Client: My antibody Fv covers a mostly helical surface of a Streptomyces carrier domain-containing protein, where a hydrophobic patch lies beside several acidic side chains.

The target sequence is MEAQEEIERWVLSVCEKIGLRAADVNADFFEAGGNSLAAMKIISQAEETFGEDALPPDDLFSRSTVREIAACILANSGRAPVTSES

The starting Fv is VH: QVQLVQSGAEVKKPGASVKVSCRASGYTSTRYGISWVRQAPGQGLEWMGWISLYNGNTDYSQKLQGRVTMTTDTSTNTVYMELRTLQSDDTAVYYCARFIIFFDDIPFFYMSGVWGQGTTVTVSS VL: DVVMTQSPLSLPVTLGQPASISCRSSQSLVHLDGKNRLNWFQQGPGQSPRRLIYKASLRSSGVPDRFSGSGSGTDFTLKISRVEAEDVGVYYCMQDVQLPFTFGGGTKVEIK

Co-folded model of the target and the binder:
């Protein structure tokens, strides 16, 4: 299983948990209903799972599809996840 | 990597003002702000206030309201903290520290691990 | 203002042994994002504070895994699993859930 695809599924899972309408990896976080609070939640979850600065706010704002978020997290992951997802 | 470099030590007399600078380098995203924290000799840490690099908004601690002003110079990516009407109990090391801002209409922020080296301000007669 | 209370104020430790520092807040540190906004800093003599832990349990980059944070709501703990000589200094907890941000009074960790 590719690391990119694994992170994409993780992003979709987080979106669902926070109540966003993200149907697939082409979904845009903000078009799906993301706001400042949702952004804060996904950034915090990303740091918990993938480490500090895994999903910088500037990158989320400018590259906000599920695929792009997952690519950002993959590129910024400097260590194995230290916590598990639900 | 982001670095915060502060101006040098200052010696002041009571009643004077001091203006400390903090220049960010290495990363210039506008989604950050600068907090100021001070530490009197042998004492703990005291938060003074913050300024957004995104829009220049400020909040100051109630204790210092009216005596502190924070400003930015976006051309040099520098934040200034000015403390007026200095008294001897303002003697401290003054730190700038980065905090993160998510959006400008609903600012969610927290302190990052990026701190300046500190600026010693001594207020003596 | 949120009052942050640390204990103990002084903590003599033996190299290689565990150490634990407590921090209690006067009100809940749970933020709108569901995270506890509690930070732990270490400050060596003449040094800037260095953040060890943020959001109660996340390690800052470059912080050894012998440091861990736990707790929620109003009660928080910093643990050092095996104390090393470089771990001496003053440890501060700090809340960034609401303004003004406030720090605990500090815990001085020293080798006995």

What holds them together?

Consultant: All structures and binding effects here are computed, and none is measured. Numbering runs sequentially along each chain. Heavy CDR-H3 covers target Leu37, Met40, Ile43, Pro57 and Phe61, while CDR-H1 reaches Asp58. The light chain makes polar contacts with target Ser44, Glu47, Glu48 and Glu52.

Client: What does light Arg37→Gln do?

Consultant: It is predicted to improve binding and becomes the baseline. This CDR-L1 arginine only grazes target Met40, and glutamine makes no steady contact. The pose shifts, adding a backbone hydrogen bond from heavy Thr30 to target Asp58, while light His31 leaves Met40 and heavy Phe108 leaves Ser36. Removing an unpaired charge beside a hydrophobic residue may help.

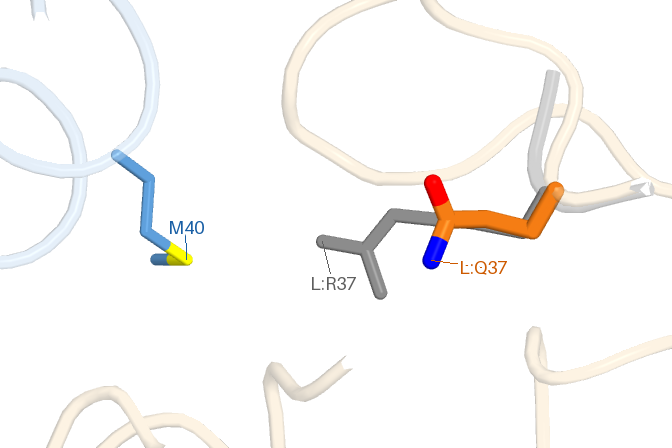
Light Arg37→Gln near target Met40, with the old side chain gray, the new one orange and target residues blue. Here and below, any dashes link polar atoms that lie close in one sampled model; the discussion ignores those that don't recur across predictions.

Client: How about heavy Tyr32→Phe/heavy Asp105→His/light Ser57→Asn?

Consultant: That variant ranks lower, so the baseline stays. Heavy Asp105 brushes target Ser36, and the other two have no stable contact to lose. The variant cannot be placed reliably, leaving the drop unexplained.

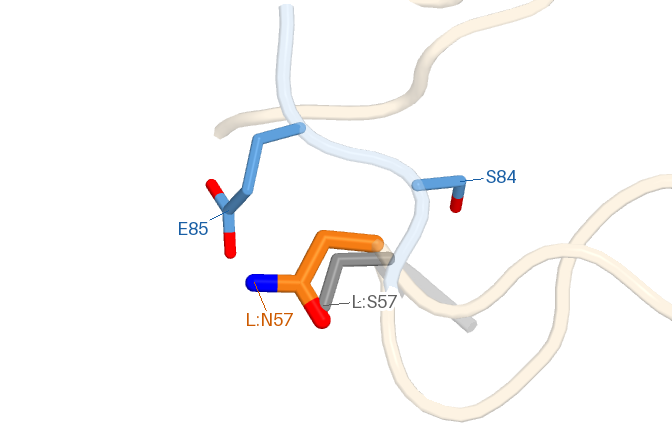
Light Ser57→Asn laid onto the earlier design's pose, with target Ser84 and Glu85.

Client: And heavy Phe103→Thr/light Asp33→Glu/light Ser61→His?

Consultant: It is far less likely to bind, by the model. In the baseline, heavy Phe103 rests against target Ser36 and Phe61, light Asp33 hydrogen-bonds to Ser44, and light Ser61 to Glu52. The variant's pose is uncertain, and disturbing any of these contacts could be responsible.

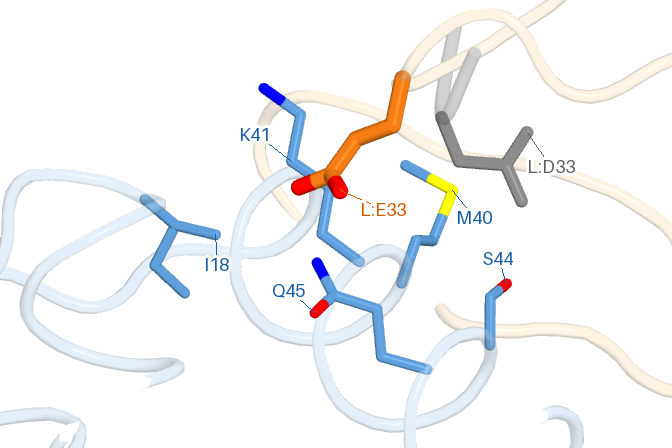
Light Asp33→Glu laid onto the earlier design's pose, near target Met40, Lys41 and Ser44.

Client: What about heavy Asp105→Ser/light Ser61→Val?

Consultant: The pair is predicted to impair binding and is dropped. Heavy Asp105 is marginal to the interface, whereas light Ser61 bonds to target Glu52 through both backbone and side chain. Valine lacks the hydroxyl, but without a dependable pose that is only a possible cause.

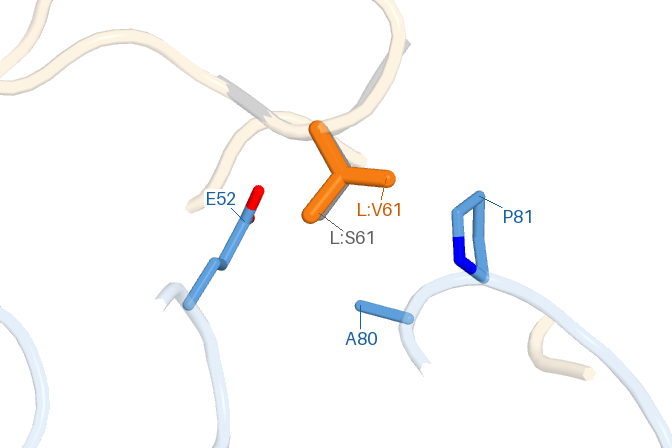
Light Ser61→Val with target Glu52, Ala80 and Pro81.

Client: Suppose we take heavy Tyr32→Leu/light Arg59→His/light Ser61→Tyr.

Consultant: This ranks lower too. Heavy position 32 still has no steady contact, but the pose moves: light His59 picks up target Pro81, and light Tyr61 trades the Glu52 bonds for contact with Arg79. Heavy Thr30 and Arg31 lose their hydrogen bond and salt bridge to target Asp58. New contacts toward the target's C-terminus apparently fail to compensate.

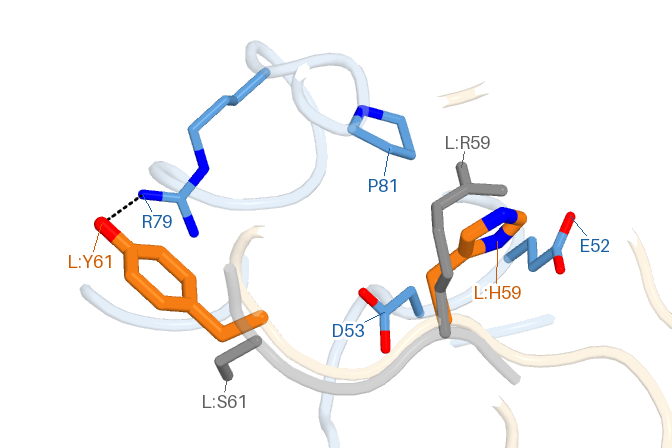
Light Ser61→Tyr/light Arg59→His near target Glu52, Arg79 and Pro81, with the old binder laid onto the new pose.

Client: What happens with heavy Phe102→Leu/heavy Ile106→Tyr/light Val30→Leu?

Consultant: The variant is more likely to bind, by the model, and all three mutations carry forward. Heavy Leu102 keeps phenylalanine's contacts with target Met40, Ile43 and Pro57. Heavy Tyr106 only skims Ser36, where isoleucine also reaches Leu37 and Met40, and light position 30 stays out of contact.

As the pose shifts, light His31 regains Met40 and heavy Phe108 regains Ser36, while heavy Ser29 and Thr30 lose hydrogen bonds to Asp58. CDR-H3 may sit more comfortably, but no mutation can be credited alone.

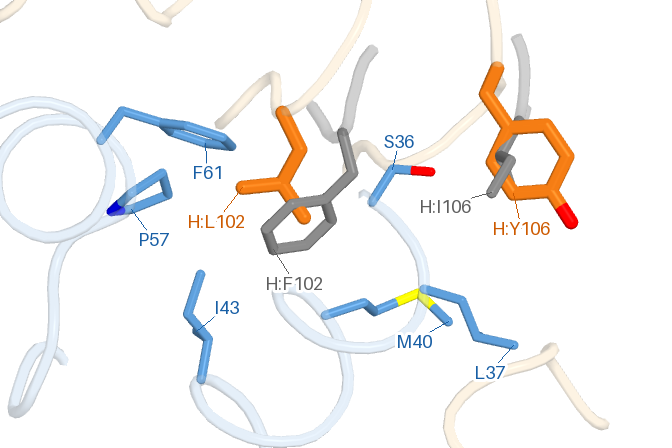
Heavy Phe102→Leu/heavy Ile106→Tyr with target Ser36, Leu37, Met40, Ile43, Pro57 and Phe61.

Client: And light Lys35→Arg/light Gln37→Tyr?

Consultant: It ranks higher, giving a new baseline. Light Arg35 keeps lysine's salt bridge to target Glu48 and also lies against Ser44. Light Tyr37 reaches Met40, which glutamine does not, and an aromatic ring is a natural partner for methionine. These gains seem to outweigh the lost hydrogen bonds from heavy Tyr110 to Glu47 and light Asp33 to Ser44.

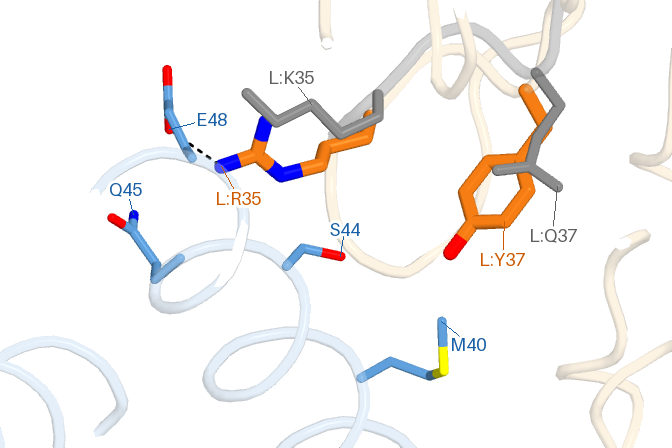
Light Lys35→Arg/light Gln37→Tyr with target Met40, Ser44, Gln45 and Glu48.

Client: Does heavy Tyr32→His/heavy Ile100→Val change anything?

Consultant: It ranks about level, so the baseline stands. Heavy position 32 remains free of steady contacts, and the smaller Val100 still touches target Pro57. Heavy Thr30 gains a hydrogen bond to Asp58, while light Tyr37 slips off Met40 and heavy Phe103 off Asn35.

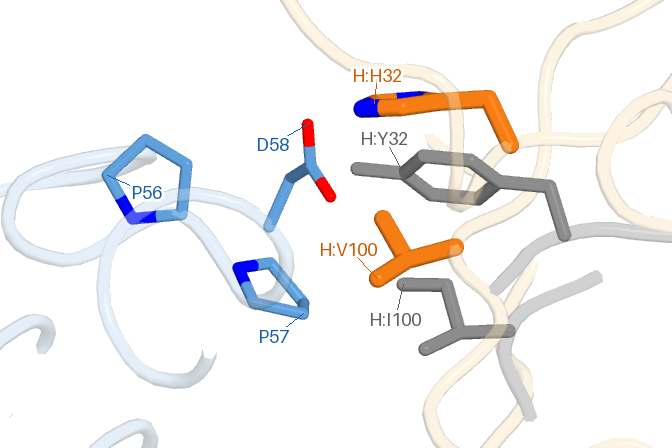
Heavy Ile100→Val/heavy Tyr32→His with target Pro56, Pro57 and Asp58.

Client: What about heavy Tyr110→Glu/light Arg35→Lys?

Consultant: These mutations are predicted to impair binding and are not kept. Heavy Tyr110 lies against target Met40, whereas glutamate gives that up and brings a negative charge close to Glu47, probably causing repulsion. Light Lys35 holds the Glu48 salt bridge but loses Ser44, and heavy Ile100 leaves Pro57.

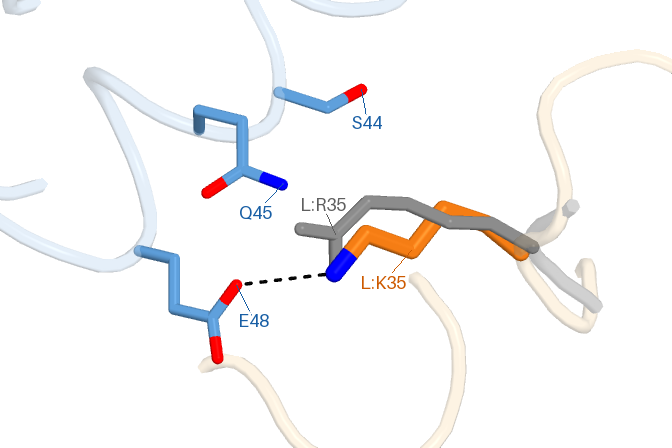
Light Arg35→Lys with target Ser44, Gln45 and Glu48.

Client: How does heavy Tyr27→Arg/heavy Asp104→Gly fare?

Consultant: It is predicted to improve binding and takes over as the baseline. Heavy Tyr27 has no steady contact by this stage, while arginine forms a salt bridge with target Asp59, albeit near the like-charged Arg63. Heavy Gly104 just brushes Ser36, where aspartate has no firm contact.

Heavy Tyr106 gains a backbone hydrogen bond to Ser36 and contact with Leu37, as heavy Phe103 withdraws from Asn35, Ser36 and Phe61. The new charge pair, a more flexible loop or both could explain the gain.

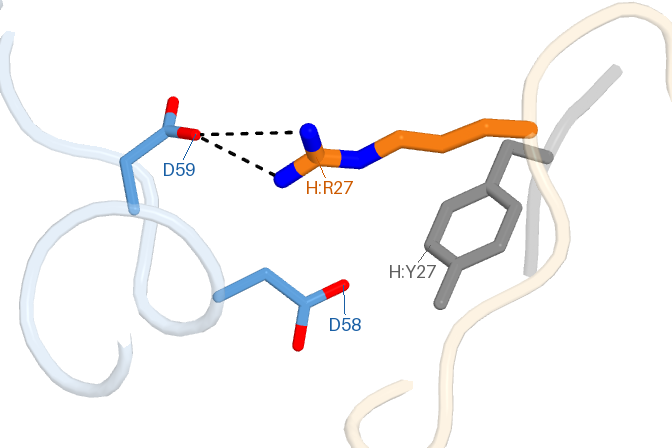
Heavy Tyr27→Arg with target Asp58 and Asp59.

Client: And heavy Tyr54→Ser/light Arg35→Lys?

Consultant: That is less likely to bind, by the model. Heavy position 54, in CDR-H2, has no lasting contact either way, and here light Lys35 keeps both target Ser44 and Glu48. The contacts don't explain the drop. Both returns to lysine rank lower, which hints at a preference for arginine, though each includes another mutation.

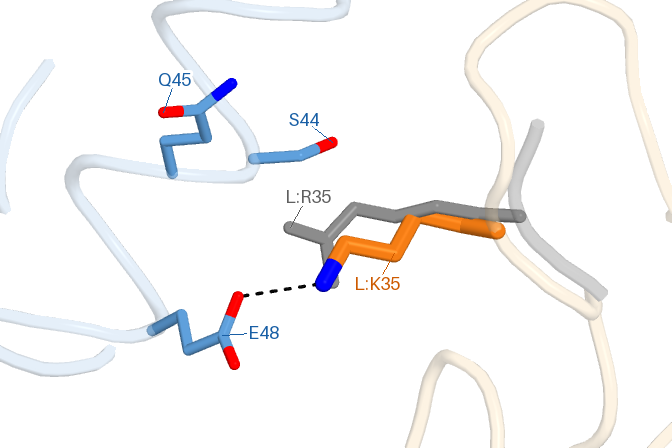
Light Arg35→Lys beside target Ser44, Gln45 and Glu48.

Client: What comes of heavy Leu102→Val/light Ser61→Ile?

Consultant: Predicted binding is essentially unchanged, and the baseline remains. Heavy Leu102 now touches target Ala39, Met40, Pro57 and Phe61, and valine keeps these except for exchanging Ala39 for Ser36. Light Ile61 retains the backbone bond to Glu52, with nonpolar contact replacing the hydroxyl's bond. Serine's hydroxyl thus seems dispensable here, which cautions against blaming its loss for the earlier drops.

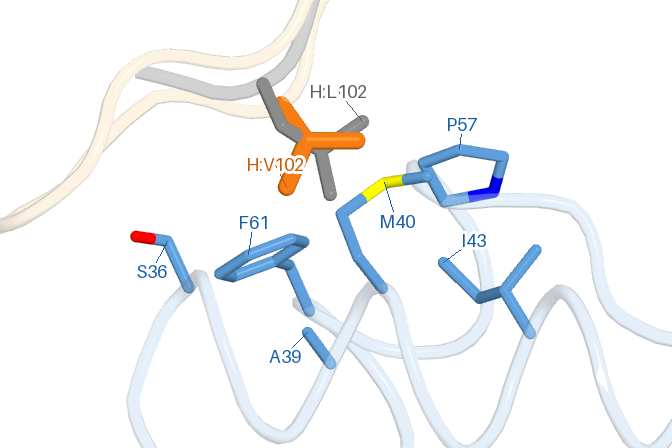
Heavy Leu102→Val with target Ser36, Ala39, Met40, Ile43, Pro57 and Phe61.

Client: How about heavy Arg27→His/heavy Leu102→Tyr?

Consultant: The variant ranks below the baseline. Heavy His27 loses the salt bridge to target Asp59. Heavy Tyr102 hydrogen-bonds to Ser36 and keeps Phe61 but leaves Ala39, Met40 and Pro57, and heavy Arg31 also comes off Pro57. The missing charge pair and the thinner hydrophobic coverage are both plausible costs.

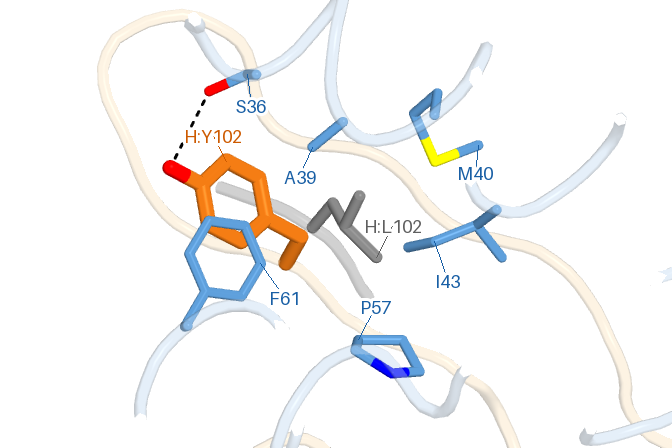
Heavy Leu102→Tyr with target Ser36, Ala39, Met40, Ile43, Pro57 and Phe61.

Client: And light Leu32→Phe/light Tyr54→His?

Consultant: They are predicted to impair binding greatly. Light Leu32 only grazes target Leu37, but light Tyr54, a framework residue, lies along Glu47 and hydrogen-bonds to it. The shorter histidine may not reach, or phenylalanine may crowd the interface. No trustworthy pose emerges to settle it.

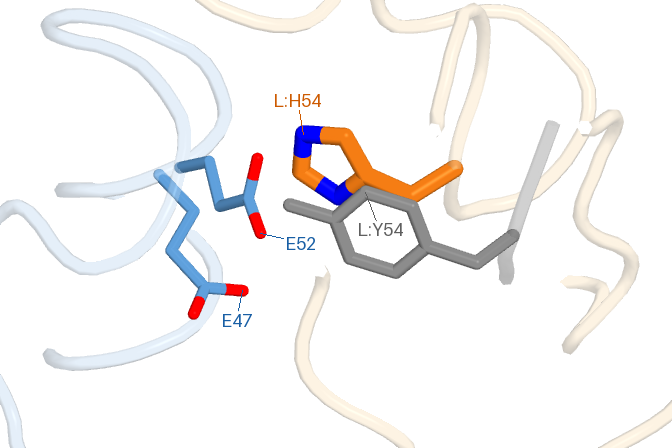
Light Tyr54→His with target Glu47 and Glu52.

Client: What does heavy Phe103→Leu/light Ser60→His do?

Consultant: It ranks far lower. In the baseline, heavy Phe103 makes only glancing contact with target Ser36, as light Ser60 does with Glu52, and the variant's placement is uncertain. Such light contacts don't explain the loss, though either residue might support its loop's shape.

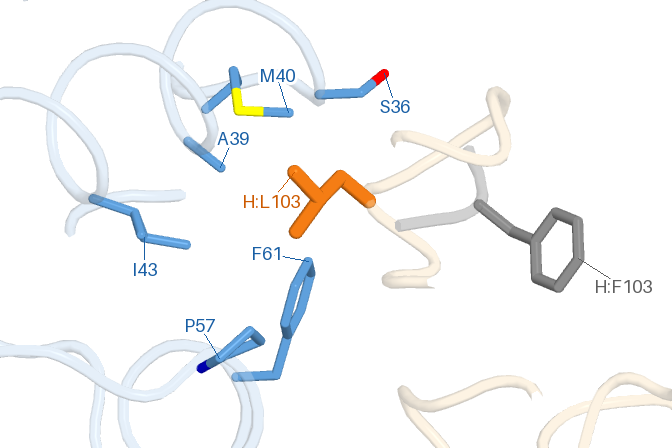
Heavy Phe103→Leu with target Ser36, Ala39, Met40, Ile43, Pro57 and Phe61.

Client: Consider heavy Phe108→Ser/light Leu58→Tyr/light Ser61→Ile.

Consultant: By the model, this is much less likely to bind. Heavy Phe108 covers target Leu37 and Met40, which a small polar serine could hardly do, and light Leu58 rests against Glu48, where tyrosine may be too bulky. Light Ile61, replacing the serine at Glu52, is tolerated in an earlier variant, so suspicion leans toward the other two. There is no reliable pose to check.

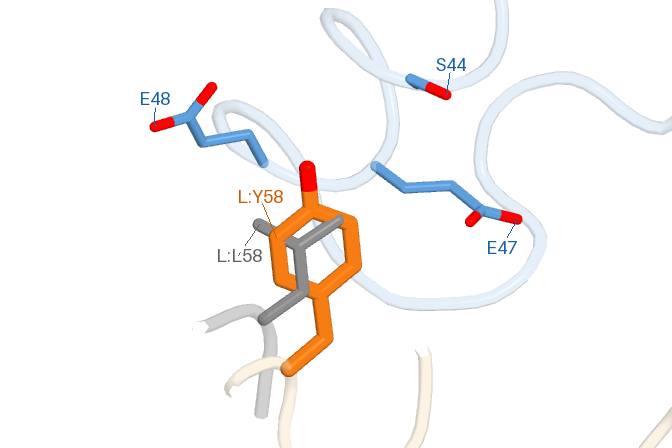
Light Leu58→Tyr with target Ser44, Glu47 and Glu48.

Client: What about heavy Leu102→Pro/light Lys55→Gln?

Consultant: This pair ranks far below the baseline. Heavy Leu102 sits in the hydrophobic patch, and proline could distort the loop that holds it there. Light Lys55 hydrogen-bonds to target Ser44, and glutamine removes a positive charge near the glutamates. With the pose unresolved, both explanations are tentative.

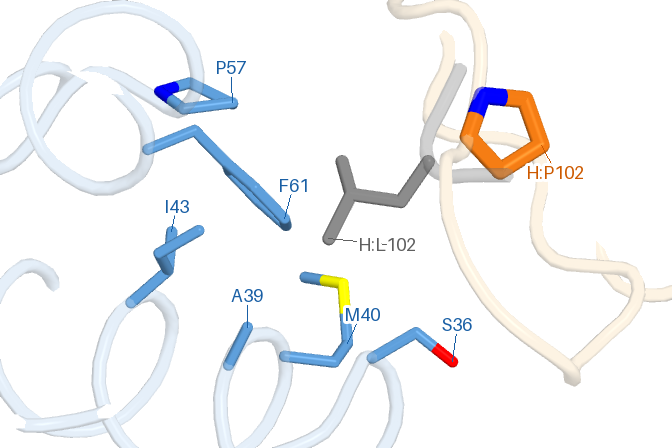
Heavy Leu102→Pro laid onto the earlier design's pose, near target Ala39, Met40, Pro57 and Phe61.

Client: And heavy Leu102→Phe/heavy Phe108→Leu?

Consultant: The swap is predicted to impair binding and is set aside. Heavy Phe102 keeps target Met40, Pro57 and Phe61, exchanging Ala39 for Ile43. Heavy Leu108 keeps Met40 but moves from Leu37 to Ser36. Both remain hydrophobic, so the placement of the larger side chain seems to matter.

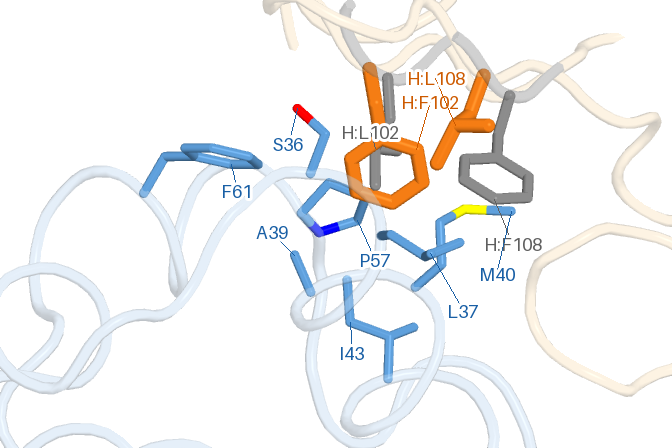
Heavy Leu102→Phe/heavy Phe108→Leu with target Ser36, Leu37, Ala39, Met40, Ile43, Pro57 and Phe61.

Client: Which design is best overall?

Consultant: The baseline, carrying heavy Tyr27→Arg/Phe102→Leu/Asp104→Gly/Ile106→Tyr and light Val30→Leu/Lys35→Arg/Arg37→Tyr. It ranks far higher than the start, although its predicted interface is only moderately confident.

Its sequence is VH: QVQLVQSGAEVKKPGASVKVSCRASGRTSTRYGISWVRQAPGQGLEWMGWISLYNGNTDYSQKLQGRVTMTTDTSTNTVYMELRTLQSDDTAVYYCARFIILFGDYPFFYMSGVWGQGTTVTVSS VL: DVVMTQSPLSLPVTLGQPASISCRSSQSLLHLDGRNYLNWFQQGPGQSPRRLIYKASLRSSGVPDRFSGSGSGTDFTLKISRVEAEDVGVYYCMQDVQLPFTFGGGTKVEIK

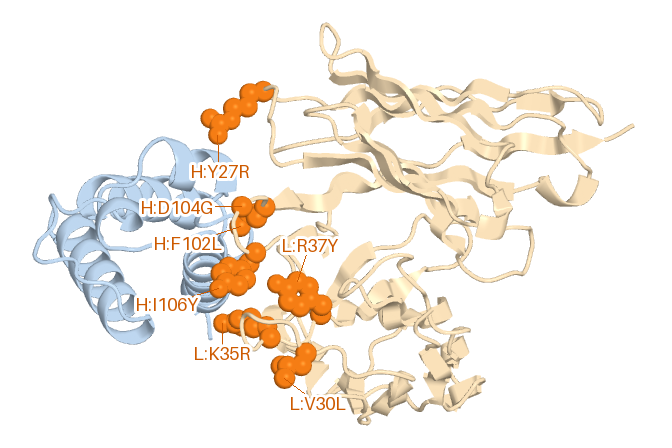
The whole final complex, with the target pale blue, the binder pale orange and side chains that differ from the start as orange spheres.

Client: So what does this target want from a binder?

Consultant: The predictions favor hydrophobic coverage of target Leu37, Met40, Pro57 and Phe61. That means aliphatic side chains at heavy 100 and 102, with aromatics at heavy 106, 108 and 110.

Around that patch, they favor positive charges facing the acids: heavy Arg27 with target Asp59, heavy Arg31 with Asp58, light Arg35 with Glu48 and light Arg51 with Glu52. Hydrogen bonds complete the rim, from light Tyr54 to Glu47, light Lys55 to Ser44 and the backbone of light 61 to Glu52.

They argue against a negative charge near target Glu47, arginine at light 37, tyrosine or proline at heavy 102, and shrinking heavy Phe103, heavy Phe108 or light Tyr54. Most of these preferences come from combined mutations, so each remains an inference.